# An antibody Fv against a CYTH domain-containing protein

The starting design is an antibody Fv modelled against a CYTH domain-containing protein from a Caldilineaceae bacterium. Its light chain lies across the target's strands, while its heavy chain reaches toward the C-terminal end of the target sequence.

Target sequence: MASSAYEVEIRFRVDNEEAAYVLLPFLAESLRAPTTWSTDILGRQLYAAGELLRIGRVSTPDGVRLFLGAKGPDVGRFANIRQEWGEEITNGATDSAILARMGIAGDFASGQAVEEALAAAGHQPFMSFSGVDRLGFYAPLDLHTKISRCPKIVGDGVLVELELAADSVAAAQAAEAKLRAIAQEYGITERLFREEPPTLLFRHTFPAEA

Starting design: VH: QVQLQESGPGLVKPSETLSLTCTVSGFSVSDDNLHWVRQAPGKGLEWLGVIYPSGKTHYNTPFTSRLTISVDTSKNQFSLKLSSVTAADTAVYYCARLGYGYFDHWGQGTLVTVSS VL: EIVLTQSPDFQSVTPKEKVTITCRASQSVELELHWYQQKPDQSPKLLIKHAFLLQSGIPSRFSGSGSGTDFTLTINSLEAEDAATYYCQQDVSTKLTFGQGTKLEIK

The two are predicted to dock like this:
Amino acid sequence: MASSAYEVEIRFRVDNEEAAYVLLPFLAESLRAPTTWSTDILGRQLYAAGELLRIGRVSTPDGVRLFLGAKGPDVGRFANIRQEWGEEITNGATDSAILARMGIAGDFASGQAVEEALAAAGHQPFMSFSGVDRLGFYAPLDLHTKISRCPKIVGDGVLVELELAADSVAAAQAAEAKLRAIAQEYGITERLFREEPPTLLFRHTFPAEA
Amino acid sequence: QVQLQESGPGLVKPSETLSLTCTVSGFSVSDDNLHWVRQAPGKGLEWLGVIYPSGKTHYNTPFTSRLTISVDTSKNQFSLKLSSVTAADTAVYYCARLGYGYFDHWGQGTLVTVSS
Amino acid sequence: EIVLTQSPDFQSVTPKEKVTITCRASQSVELELHWYQQKPDQSPKLLIKHAFLLQSGIPSRFSGSGSGTDFTLTINSLEAEDAATYYCQQDVSTKLTFGQGTKLEIK
């Protein structure tokens, strides 16, 4: 299902999950079972323009589920603020907002057909990574929580991400202020960094001299 | 469609420099990570090194003093030079685009024999 | 350096059997573990990336599982053309490593 809502995110790295729970005690009660995934980042030119296009693959007991995702440019200052769209494409795509946004017409009977259509339109994969996520939701703060083990991004450490959803630019700015207040309350402000996982993946995949 | 093809001499004398070229089509050598991998007869695969689009290289530890990987963008080629070879360097040499998620491509391989 | 150790080194197998090959990493690679098939006198061919993801065009009898340090490649109903050497490989670090290989031969 496509989404046009805004995501508002902050993140930091810790050495292990236990360190995350010490800093943010609510994570222990909000996080769910681990999810195993593999993600391709598509469209080198889209990435260079500040957008994101990706195909995520999630391992489940019933097989592999495929997700097509897109994000608009980052417009945040303290947090990352992006419009995002997401669609499951495991069994193909009909009336896809993301494909329409990419100029691709028609329906597709499989996830592989969607991948091939994106590649033919010039949106080929150019970097890839995998990881294990624990997702959660902490209702008292209306806060989506995530811990990721993702070695191409954080080595043997753990990435912690906190997210609020917003349905407008004004709501996204209010959510950014709320995340700033949460970071101050829990003493994590000095730990935060603005580089997103695709940025860290790019540095890992295409190292340059400092 | 992506293709990689190794070329170079099949016989090199001990103490000399082994020199191979990989010709690439379907993508530019300046866009992707380009690897060399070798396989001694009857043995497994051994990663030698990579050159990045930036021109930065990273070599497997045993080869840091002997290995040079370089790019010729005008010919869409990249090269391997391995100095001071011995019989232990006899192998099939592959150029490859490894770790590139959705599209993984290898050359056909070329046997280089080091013999006195 | 991340060392990958495969088991077995060699296995004589019968068509239609289920075959299991393992790969153990000396330290966690999470899911950055890939499987290749190499037939005699051919280049390696990617079968599975990220431990579980079957590459396009690879028969569904192949599957992969595992995470962290212990990984399995399974051939559910072996066919004669599956006689080959199989390698695991990690790319979690910039120094890539391969397992020593597992050779399957048909009885």
């Amino acid at each position: 299902m496509a989404s046009s809502a805004y995501e508002v995110e902050i993140r930091f790295r810790v050495d292990n999950e236990e360190a995350a729970y010490v800093l943010l005690p609510f994570l222990a009660e909000s996080l769910r079972a681990p999810t195993t995934w593999s993600t391709d980042i598509l469209g080198r030119q889209l990435y260079a323009a500040g957008e994101l296009l990706r195909i995520g693959r999630v391992s489940t007991p019933d097989g592999v589920r495929l997700f097509l995702g897109a994000k608009g440019p980052d417009v945040g200052r303290f947090a990352n603020i992006r419009q995002e769209w997401g669609e499951e494409i495991t069994n193909g795509a009909t009336d896809s907002a993301i494909l329409a946004r990419m100029g691709i017409a028609g329906d597709f009977a499989s996830g592989q057909a969607v991948e091939e259509a994106l590649a033919a339109a010039g949106h080929q994969p150019f970097m890839s990574f995998s990881g294990v996520d624990r997702l959660g939701f902490y209702a008292p703060l209306d806060l989506h929580t995530k811990i990721s083990r993702c070695p191409k991004i954080v080595g043997d450490g753990v990435l912690v991400e906190l997210e609020l959803a917003a349905d407008s630019v004004a709501a996204a700015q209010a959510a950014e202020a709320k995340l700033r207040a949460i970071a101050q309350e829990y003493g994590i402000t000095e730990r935060l960094f603005r580089e997103e996982p695709p940025t860290l993946l790019f540095r890992h995949t295409f190292p340059a001299e400092a | 469609q992506v293709q990689l093809q190794e070329s170079g001499p099949g016989l090199v004398k001990p103490s000399e420099t082994l020199s191979l070229t990989c010709t690439v089509s379907g993508f530019s050598v300046s866009d992707d990570n380009l690897h060399w991998v070798r396989q001694a007869p009857g043995k497994g695969l051994e990663w030698l090194g990579v050159i990045y689009p930036s021109g930065k290289t990273h070599y497997n530890t045993p080869f840091t003093s002997r290995l040079t990987i370089s790019v010729d963008t005008s010919k869409n080629q990249f090269s391997l030079k391995l100095s001071s070879v011995t019989a232990a360097d006899t192998a099939v040499y592959y150029c490859a685009r490894l770790g590139y998620g959705y599209f993984d491509h290898w050359g056909q391989g070329t046997l280089v024999t080091v013999s006195s | 350096e991340i060392v990958l150790t495969q088991s077995p080194d060699f296995q004589s197998v019968t068509p239609k059997e289920k075959v299991t090959i393992t790969c153990r990493a000396s330290q966690s690679v999470e899911l950055e573990l890939h499987w290749y098939q190499q037939k005699p006198d051919q280049s390696p061919k990617l079968l599975i990336k990220h431990a579980f993801l079957l590459q396009s065009g690879i028969p569904s009898r192949f599957s992969g599982s595992g995470s962290g340090t212990d990984f399995t490649l399974t051939i559910n109903s072996l066919e004669a053309e599956d006689a080959a050497t199989y390698y695991c490989q990690q790319d979690v670090s910039t120094k890539l490593t391969f397992g020593q290989g597992t050779k399957l031969e048909i009885k």

Numbering is sequential along each chain. CDR-L2 covers target T36 to S38, while CDR-L1 and CDR-L3 gather around target S130, P151 and K152. CDR-H3 meets target P125 and F126, and the other heavy-chain loops meet target T205 to A208.

All structures and binding effects described here come from computational prediction, not from laboratory measurement. Each trial makes one or more replacements in the parent, the best design so far.

## The light-chain loops on the target's strands and nearby helix

Trial 1 makes light-chain V92I in CDR-L3, where valine rests against target P151. After V92I, the predicted affinity is much lower, and the parent stays. The variant cannot be placed reliably on the target, so its contacts are unknown. One possibility is that there is no room beside the proline for an extra carbon.

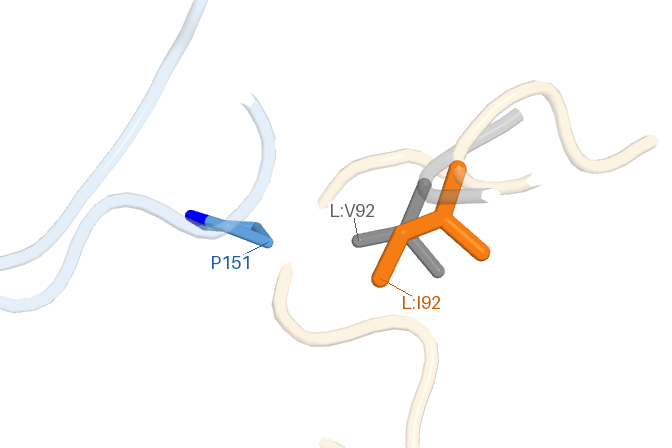
Light-chain V92I beside target P151, with the old side chain in gray, the new one in orange and the target in blue. Only one of the repeated predictions is pictured each time, with dashes for its possible hydrogen bonds; only those that persist from model to model count as bonds in the text.

Trial 2 makes light-chain E32H in CDR-L1. The glutamate hydrogen-bonds to the backbone and side chain of target S130 and forms a salt bridge with target K152. Incorporating E32H is expected to reduce affinity sharply, and it is dropped. No dependable bound structure emerges. Histidine has no negative charge to offer the lysine and probably cannot reproduce the carboxylate's hydrogen bonds.

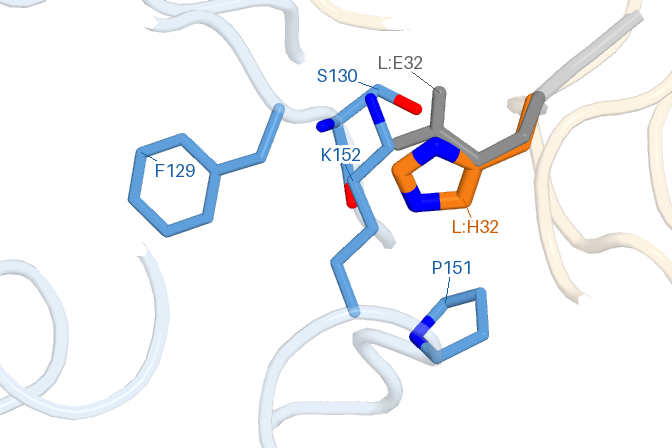
Light-chain E32H, laid onto the earlier design's pose, with target F129, S130, P151 and K152.

Trial 3 makes light-chain L31Y, at a leucine lying against target T36, S130 and G131. The L31Y form is predicted to grip the target far less tightly, so the parent stays. Its position on the target is uncertain, but a long, rigid aromatic side chain may be too bulky this close to the strands.

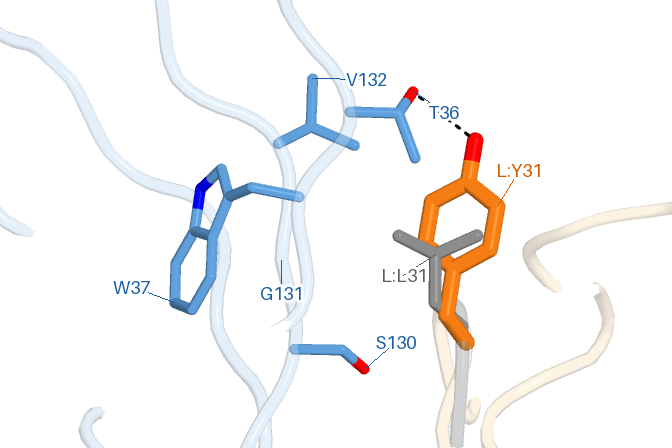
Light-chain L31Y with target T36, W37, S130, G131 and V132.

Trial 4 makes light-chain F52N/V92I. The CDR-L2 phenylalanine covers target T36, W37, S38, S59 and V64, and the valine touches target P151. Relative to the parent, the pair makes the modelled interaction much weaker and is discarded. There is no trustworthy complex to inspect. Asparagine would give up a broad nonpolar surface, but V92I alone already carries a large penalty, so the share due to F52N is unknown.

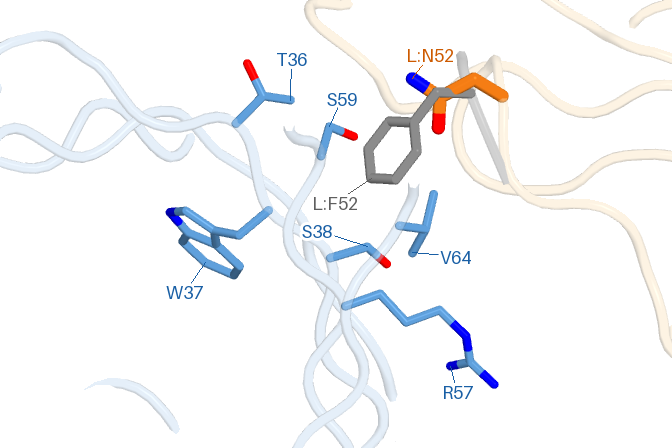
Light-chain F52N with target T36, W37, S38, R57, S59 and V64.

Trial 5 makes light-chain H50L in CDR-L2. The histidine hydrogen-bonds to target S38 and lies against target S128, F129 and S130. What H50L produces is much weaker predicted binding, and histidine stays. The prediction settles on no clear arrangement. A flat, polar ring plausibly suits this serine-rich surface better than a branched hydrocarbon that cannot form hydrogen bonds.

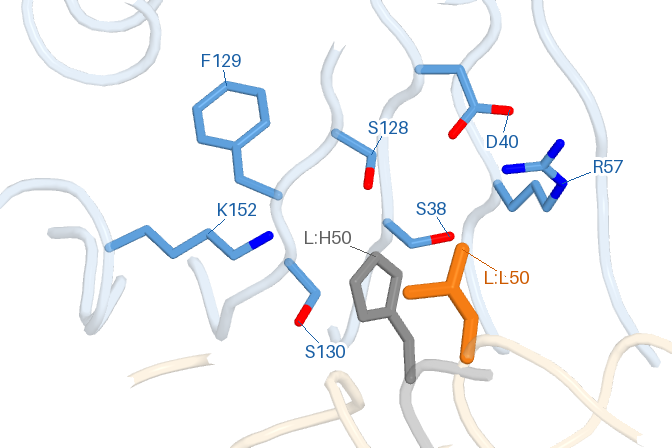
Light-chain H50L with target S38, D40, R57, S128 to S130 and K152.

## CDR-L1 and CDR-H3 along target P125 to G131

Trial 6 makes light-chain L31A, again at the leucine touching target T36, S130 and G131. Predicted binding after L31A is stronger, and this design becomes the parent.

Alanine gives up the leucine's packing, but its backbone now hydrogen-bonds to target S130. The backbone of heavy-chain Y100 also bonds to target S128, and light-chain E32 gains contact with target F129. Heavy-chain Y100 takes over from Y102 and F103 against target P125, while light-chain K49 loses its salt bridge to target D40. A small side chain probably lets the antibody's backbone approach the strand, which fits the order at this position: alanine, then leucine, then tyrosine.

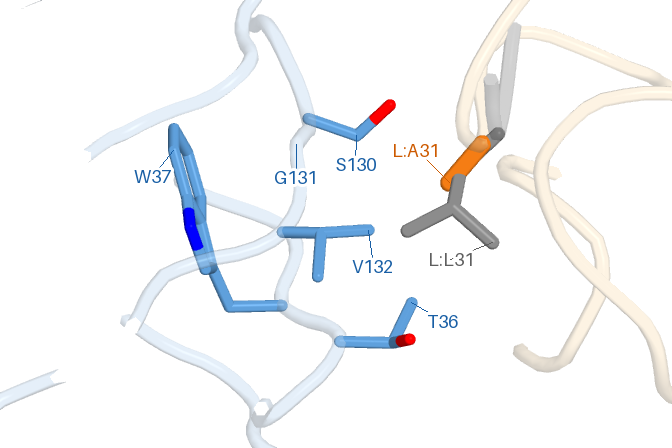
Light-chain L31A with target T36, W37, S130, G131 and V132.

Trial 7 makes heavy-chain Y100T in CDR-H3. The tyrosine lies along target P125 to S128, hydrogen-bonding to the P125 backbone and, through its own backbone, to S128. After Y100T, the computed affinity is higher, and the replacement is carried forward. Threonine loses the bond to P125 but touches the same stretch, keeps the backbone bond and adds a side-chain bond to S128. Light-chain H50 loses contact with target F129. A compact, beta-branched residue, which favors an extended backbone, may fit more comfortably beside this strand.

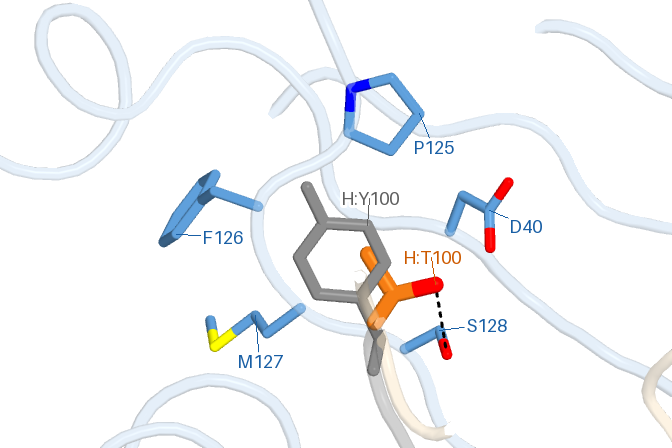
Heavy-chain Y100T with target D40 and P125 to S128.

Trial 8 makes light-chain E32Y. In this parent, the glutamate touches target F129, bonds to target S130 through both backbone and side chain, and pairs with target K152. Incorporating E32Y is predicted to reduce affinity greatly, so glutamate stays. The new contacts cannot be read with confidence. Both histidine and tyrosine remove the charge and introduce a ring, suggesting that the site depends on the carboxylate, the slimmer shape, or both.

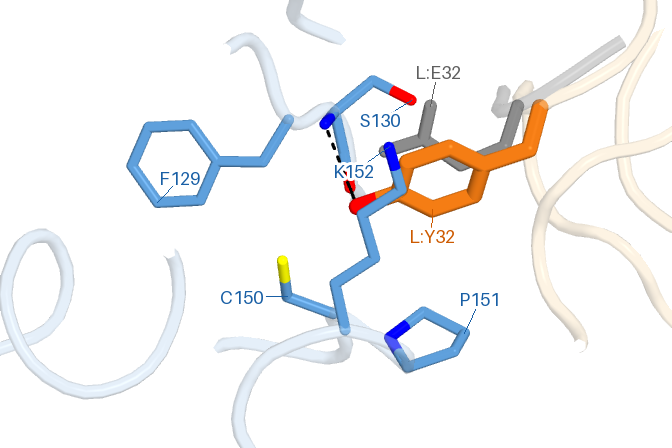
Light-chain E32Y with target F129, S130, C150, P151 and K152.

## The patches around target R57 and F206

Trial 9 combines heavy-chain Y102F with light-chain L53V. The tyrosine has no persistent target contact, and the leucine touches target R57 and V64. The Y102F/L53V form is predicted to grip the target more tightly and becomes the parent.

The phenylalanine only grazes target S128, and the valine keeps contact with target R57. Light-chain K49 regains its salt bridge to target D40, though it also nears the positively charged R57. Light-chain H50 gains packing against target S128, while heavy-chain T100 loses its side-chain bond there. The smaller valine may let CDR-L2 settle closer, but neither replacement is tested alone, so the credit belongs to the pair.

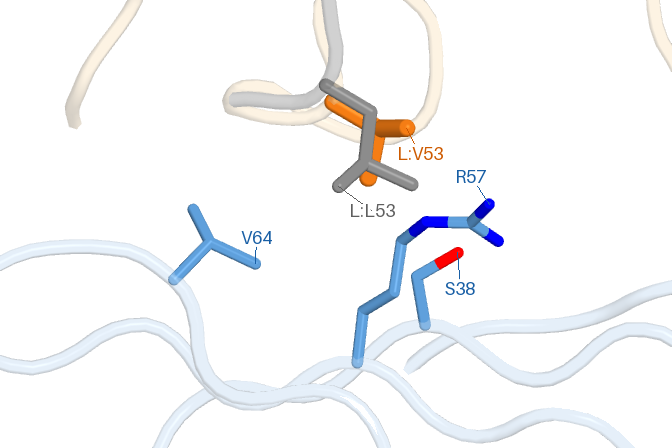
Light-chain L53V with target S38, R57 and V64.

Trial 10 makes heavy-chain N33L in CDR-H1. The asparagine hydrogen-bonds to the backbone of target T205 and rests on target F206. Relative to the parent, N33L makes the predicted interaction far weaker and is dropped. Leucine merely brushes T205. Heavy-chain D31 loses its backbone bond to target R44, and heavy-chain P53 leaves target F206, although heavy-chain T100 regains its side-chain bond to target S128. The amide probably anchors this region at the end of a target helix, which a nonpolar side chain cannot do.

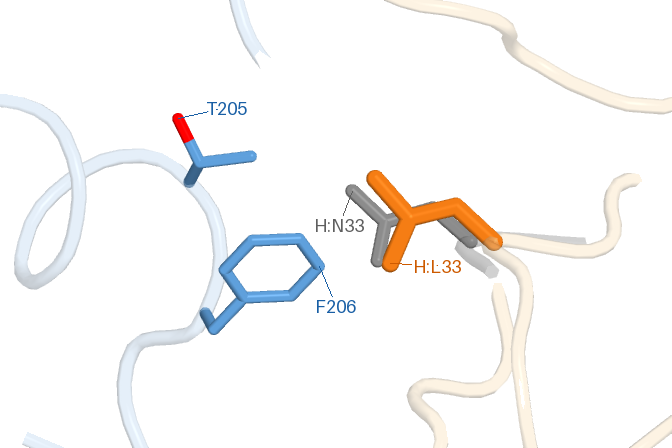
Heavy-chain N33L with target T205 and F206.

Trial 11 makes light-chain V53D/D91E. The valine touches target R57, and the CDR-L3 aspartate forms a salt bridge with target K152. What the pair produces is much weaker computed binding, so the parent stays. Yet the new aspartate forms a salt bridge with R57, and the glutamate keeps the one with K152. The contacts do not explain the result. Stripping water from an added charge or accommodating a longer acid could be costly, but the two effects cannot be separated here.

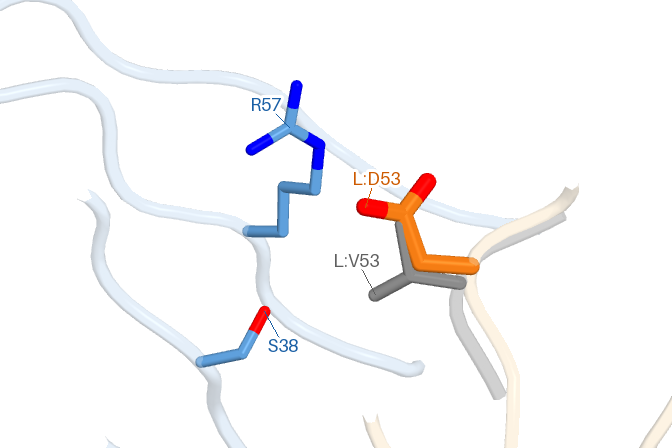
Light-chain V53D with target S38 and R57.

Trial 12 makes heavy-chain N33H, at the asparagine that bonds to target T205 and touches target F206. Modelled binding after N33H is much weaker, and asparagine stays. Histidine keeps the hydrogen bond but packs against T205 instead of F206. As with leucine, heavy-chain D31 and P53 lose their contacts with target R44 and F206. Heavy-chain S54 also loses its bond to target P207, while it and heavy-chain K56 reach target E209. The bond to T205 is evidently not enough, and asparagine's compact shape probably keeps its neighbors in place.

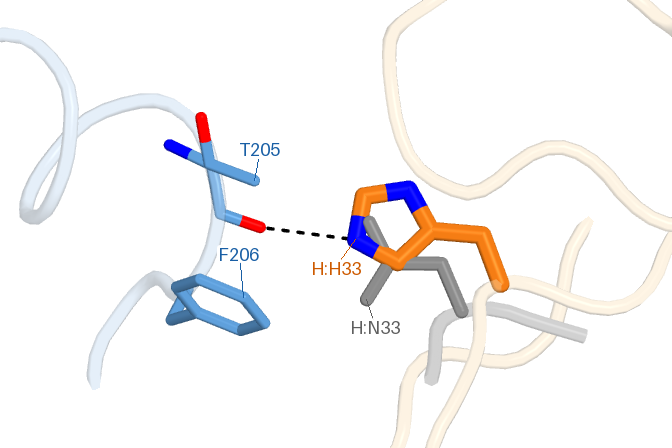
Heavy-chain N33H with target T205 and F206.

## The light chain over target T36 to D40

Trial 13 makes light-chain F52L, where the ring now spans target T36 to S38, R57 to S59 and V64. After F52L, the predicted affinity is lower, and the parent stays. Leucine makes only glancing contact with target S59. Among other shifts, light-chain H50 moves its hydrogen bond from target S38 to S128. Hydrophobicity alone seems insufficient here, since the broad aromatic face bridges strands that leucine does not cover.

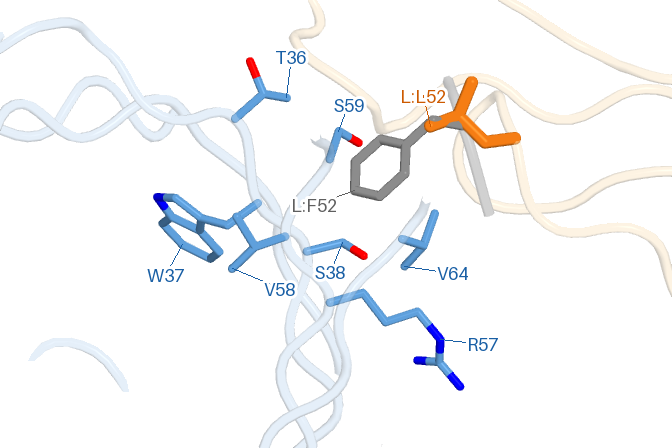
Light-chain F52L with target T36 to S38, R57 to S59 and V64.

Trial 14 makes light-chain K49N. This framework lysine pairs with target D40 but sits near the like charge of target R57. Incorporating K49N is expected to reduce affinity, so lysine stays. Asparagine makes no lasting target contact, and neighboring light-chain H50 loses its bond to target S38 and its packing on target S128 and F129, bonding to S128 instead. The salt bridge, perhaps with some support for the histidine, appears to outweigh the repulsion.

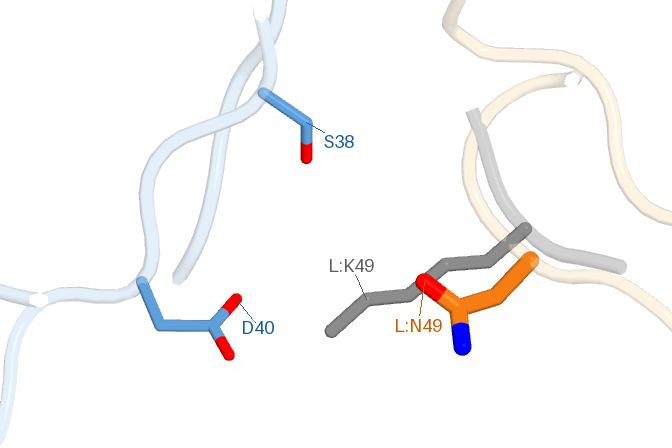
Light-chain K49N with target S38 and D40.

Trial 15 makes light-chain A31L/V53L, restoring both starting leucines. The alanine's backbone bonds to target S130, and the valine touches target R57. This form is predicted to grip the target less tightly and is discarded. Light-chain L31 again touches target T36, S130 and G131, and light-chain L53 adds target S38 and V64. However, the backbones of light-chain residues 31 and 32 both lose their bonds to S130. Together with trial 6, this suggests that a close backbone approach is worth more than the extra packing, though the part played by V53L remains unresolved.

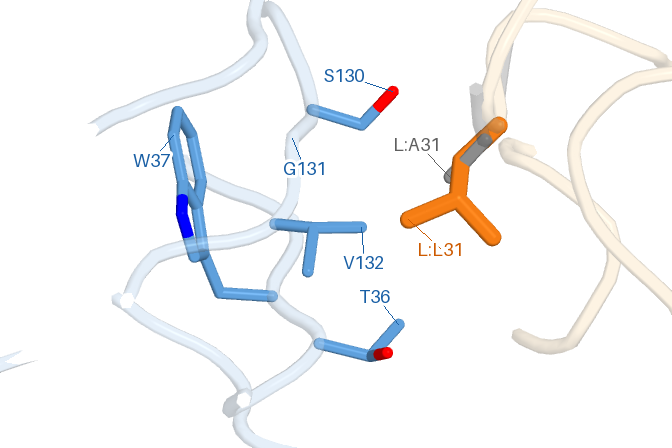
Light-chain A31L with target T36, W37, S130, G131 and V132.

## CDR-H3 and CDR-H2 beside the target's loops

Trial 16 makes heavy-chain G101S, at a glycine that scarcely reaches target K152. Relative to the parent, G101S leaves the predicted interaction about the same, and it is not carried forward. Serine lightly touches target P125, and heavy-chain F102 takes over from heavy-chain T100 against that proline. These small shifts probably cancel.

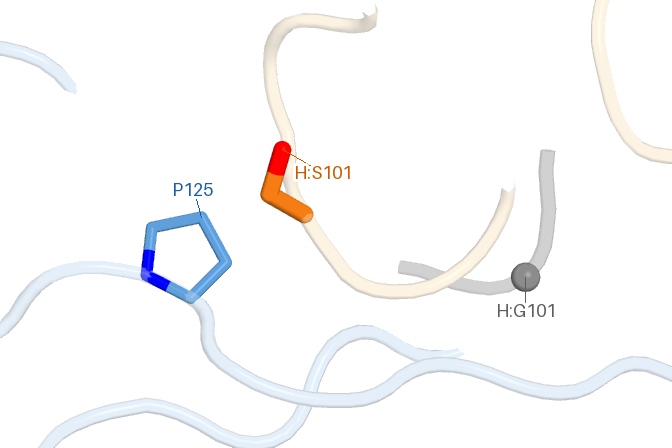
Heavy-chain G101S with target P125, the old binder laid onto the new pose.

Trial 17 makes heavy-chain S54I/G99V. The serine hydrogen-bonds to the backbone of target P207 and touches target A208, while the glycine skims target F126 and M127. What the pair produces is weaker predicted binding, so the parent stays. Isoleucine lies against target A208 and E209 without the hydrogen bond, and valine rests on F126. The lost bond or crowding in CDR-H3 could be responsible, as neither replacement is isolated.

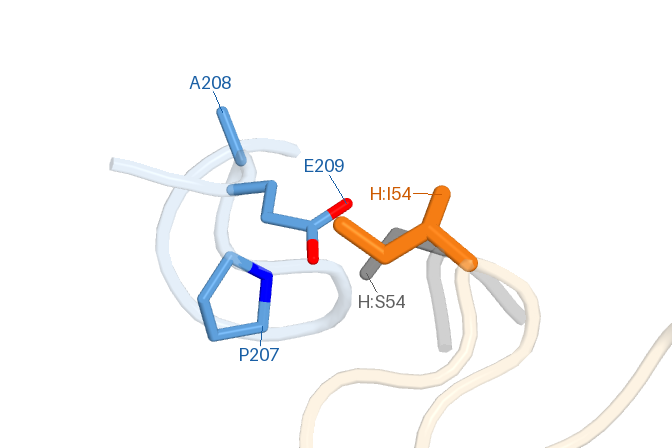
Heavy-chain S54I with target P207, A208 and E209.

## The whole interface

The best design is the one from trial 9, carrying heavy-chain Y100T/Y102F and light-chain L31A/L53V. It is predicted to bind much more strongly than the starting design, and its interface is modelled with confidence.

Final design: VH: QVQLQESGPGLVKPSETLSLTCTVSGFSVSDDNLHWVRQAPGKGLEWLGVIYPSGKTHYNTPFTSRLTISVDTSKNQFSLKLSSVTAADTAVYYCARLGTGFFDHWGQGTLVTVSS VL: EIVLTQSPDFQSVTPKEKVTITCRASQSVEAELHWYQQKPDQSPKLLIKHAFVLQSGIPSRFSGSGSGTDFTLTINSLEAEDAATYYCQQDVSTKLTFGQGTKLEIK

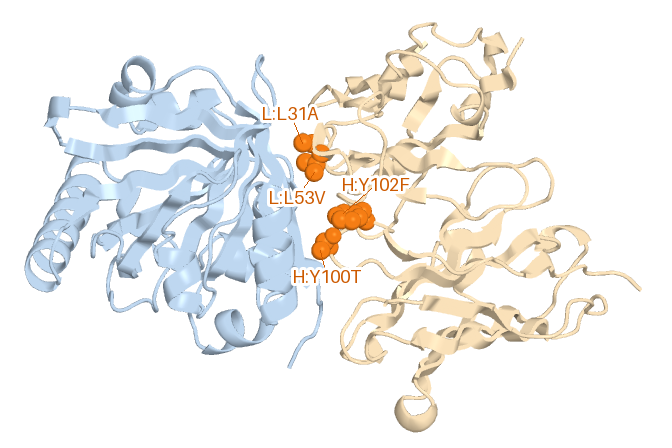
The final complex, with the target in pale blue, the binder in pale orange and the side chains that differ from the start as orange spheres.

The predictions favor a binder whose backbone comes close to target S128 and S130, with a small residue at light-chain 31 and a compact threonine at heavy-chain 100. They favor charged partners for target K152 and D40, supplied by light-chain E32 and K49, with light-chain D91 also pairing with K152. Across the strands, they prefer the polar ring of light-chain H50 and the broad aromatic face of light-chain F52. Target P151 is better served by valine than isoleucine at light-chain 92, and target T205 and F206 by the small amide of heavy-chain N33.

They argue against bulk at light-chain 31 and 92, rings at light-chain 32, and leucine in place of the polar or aromatic anchors. Extra packing or a new salt bridge does not by itself raise predicted affinity. On this surface, the computed gains come from trimming side chains while keeping the anchors intact.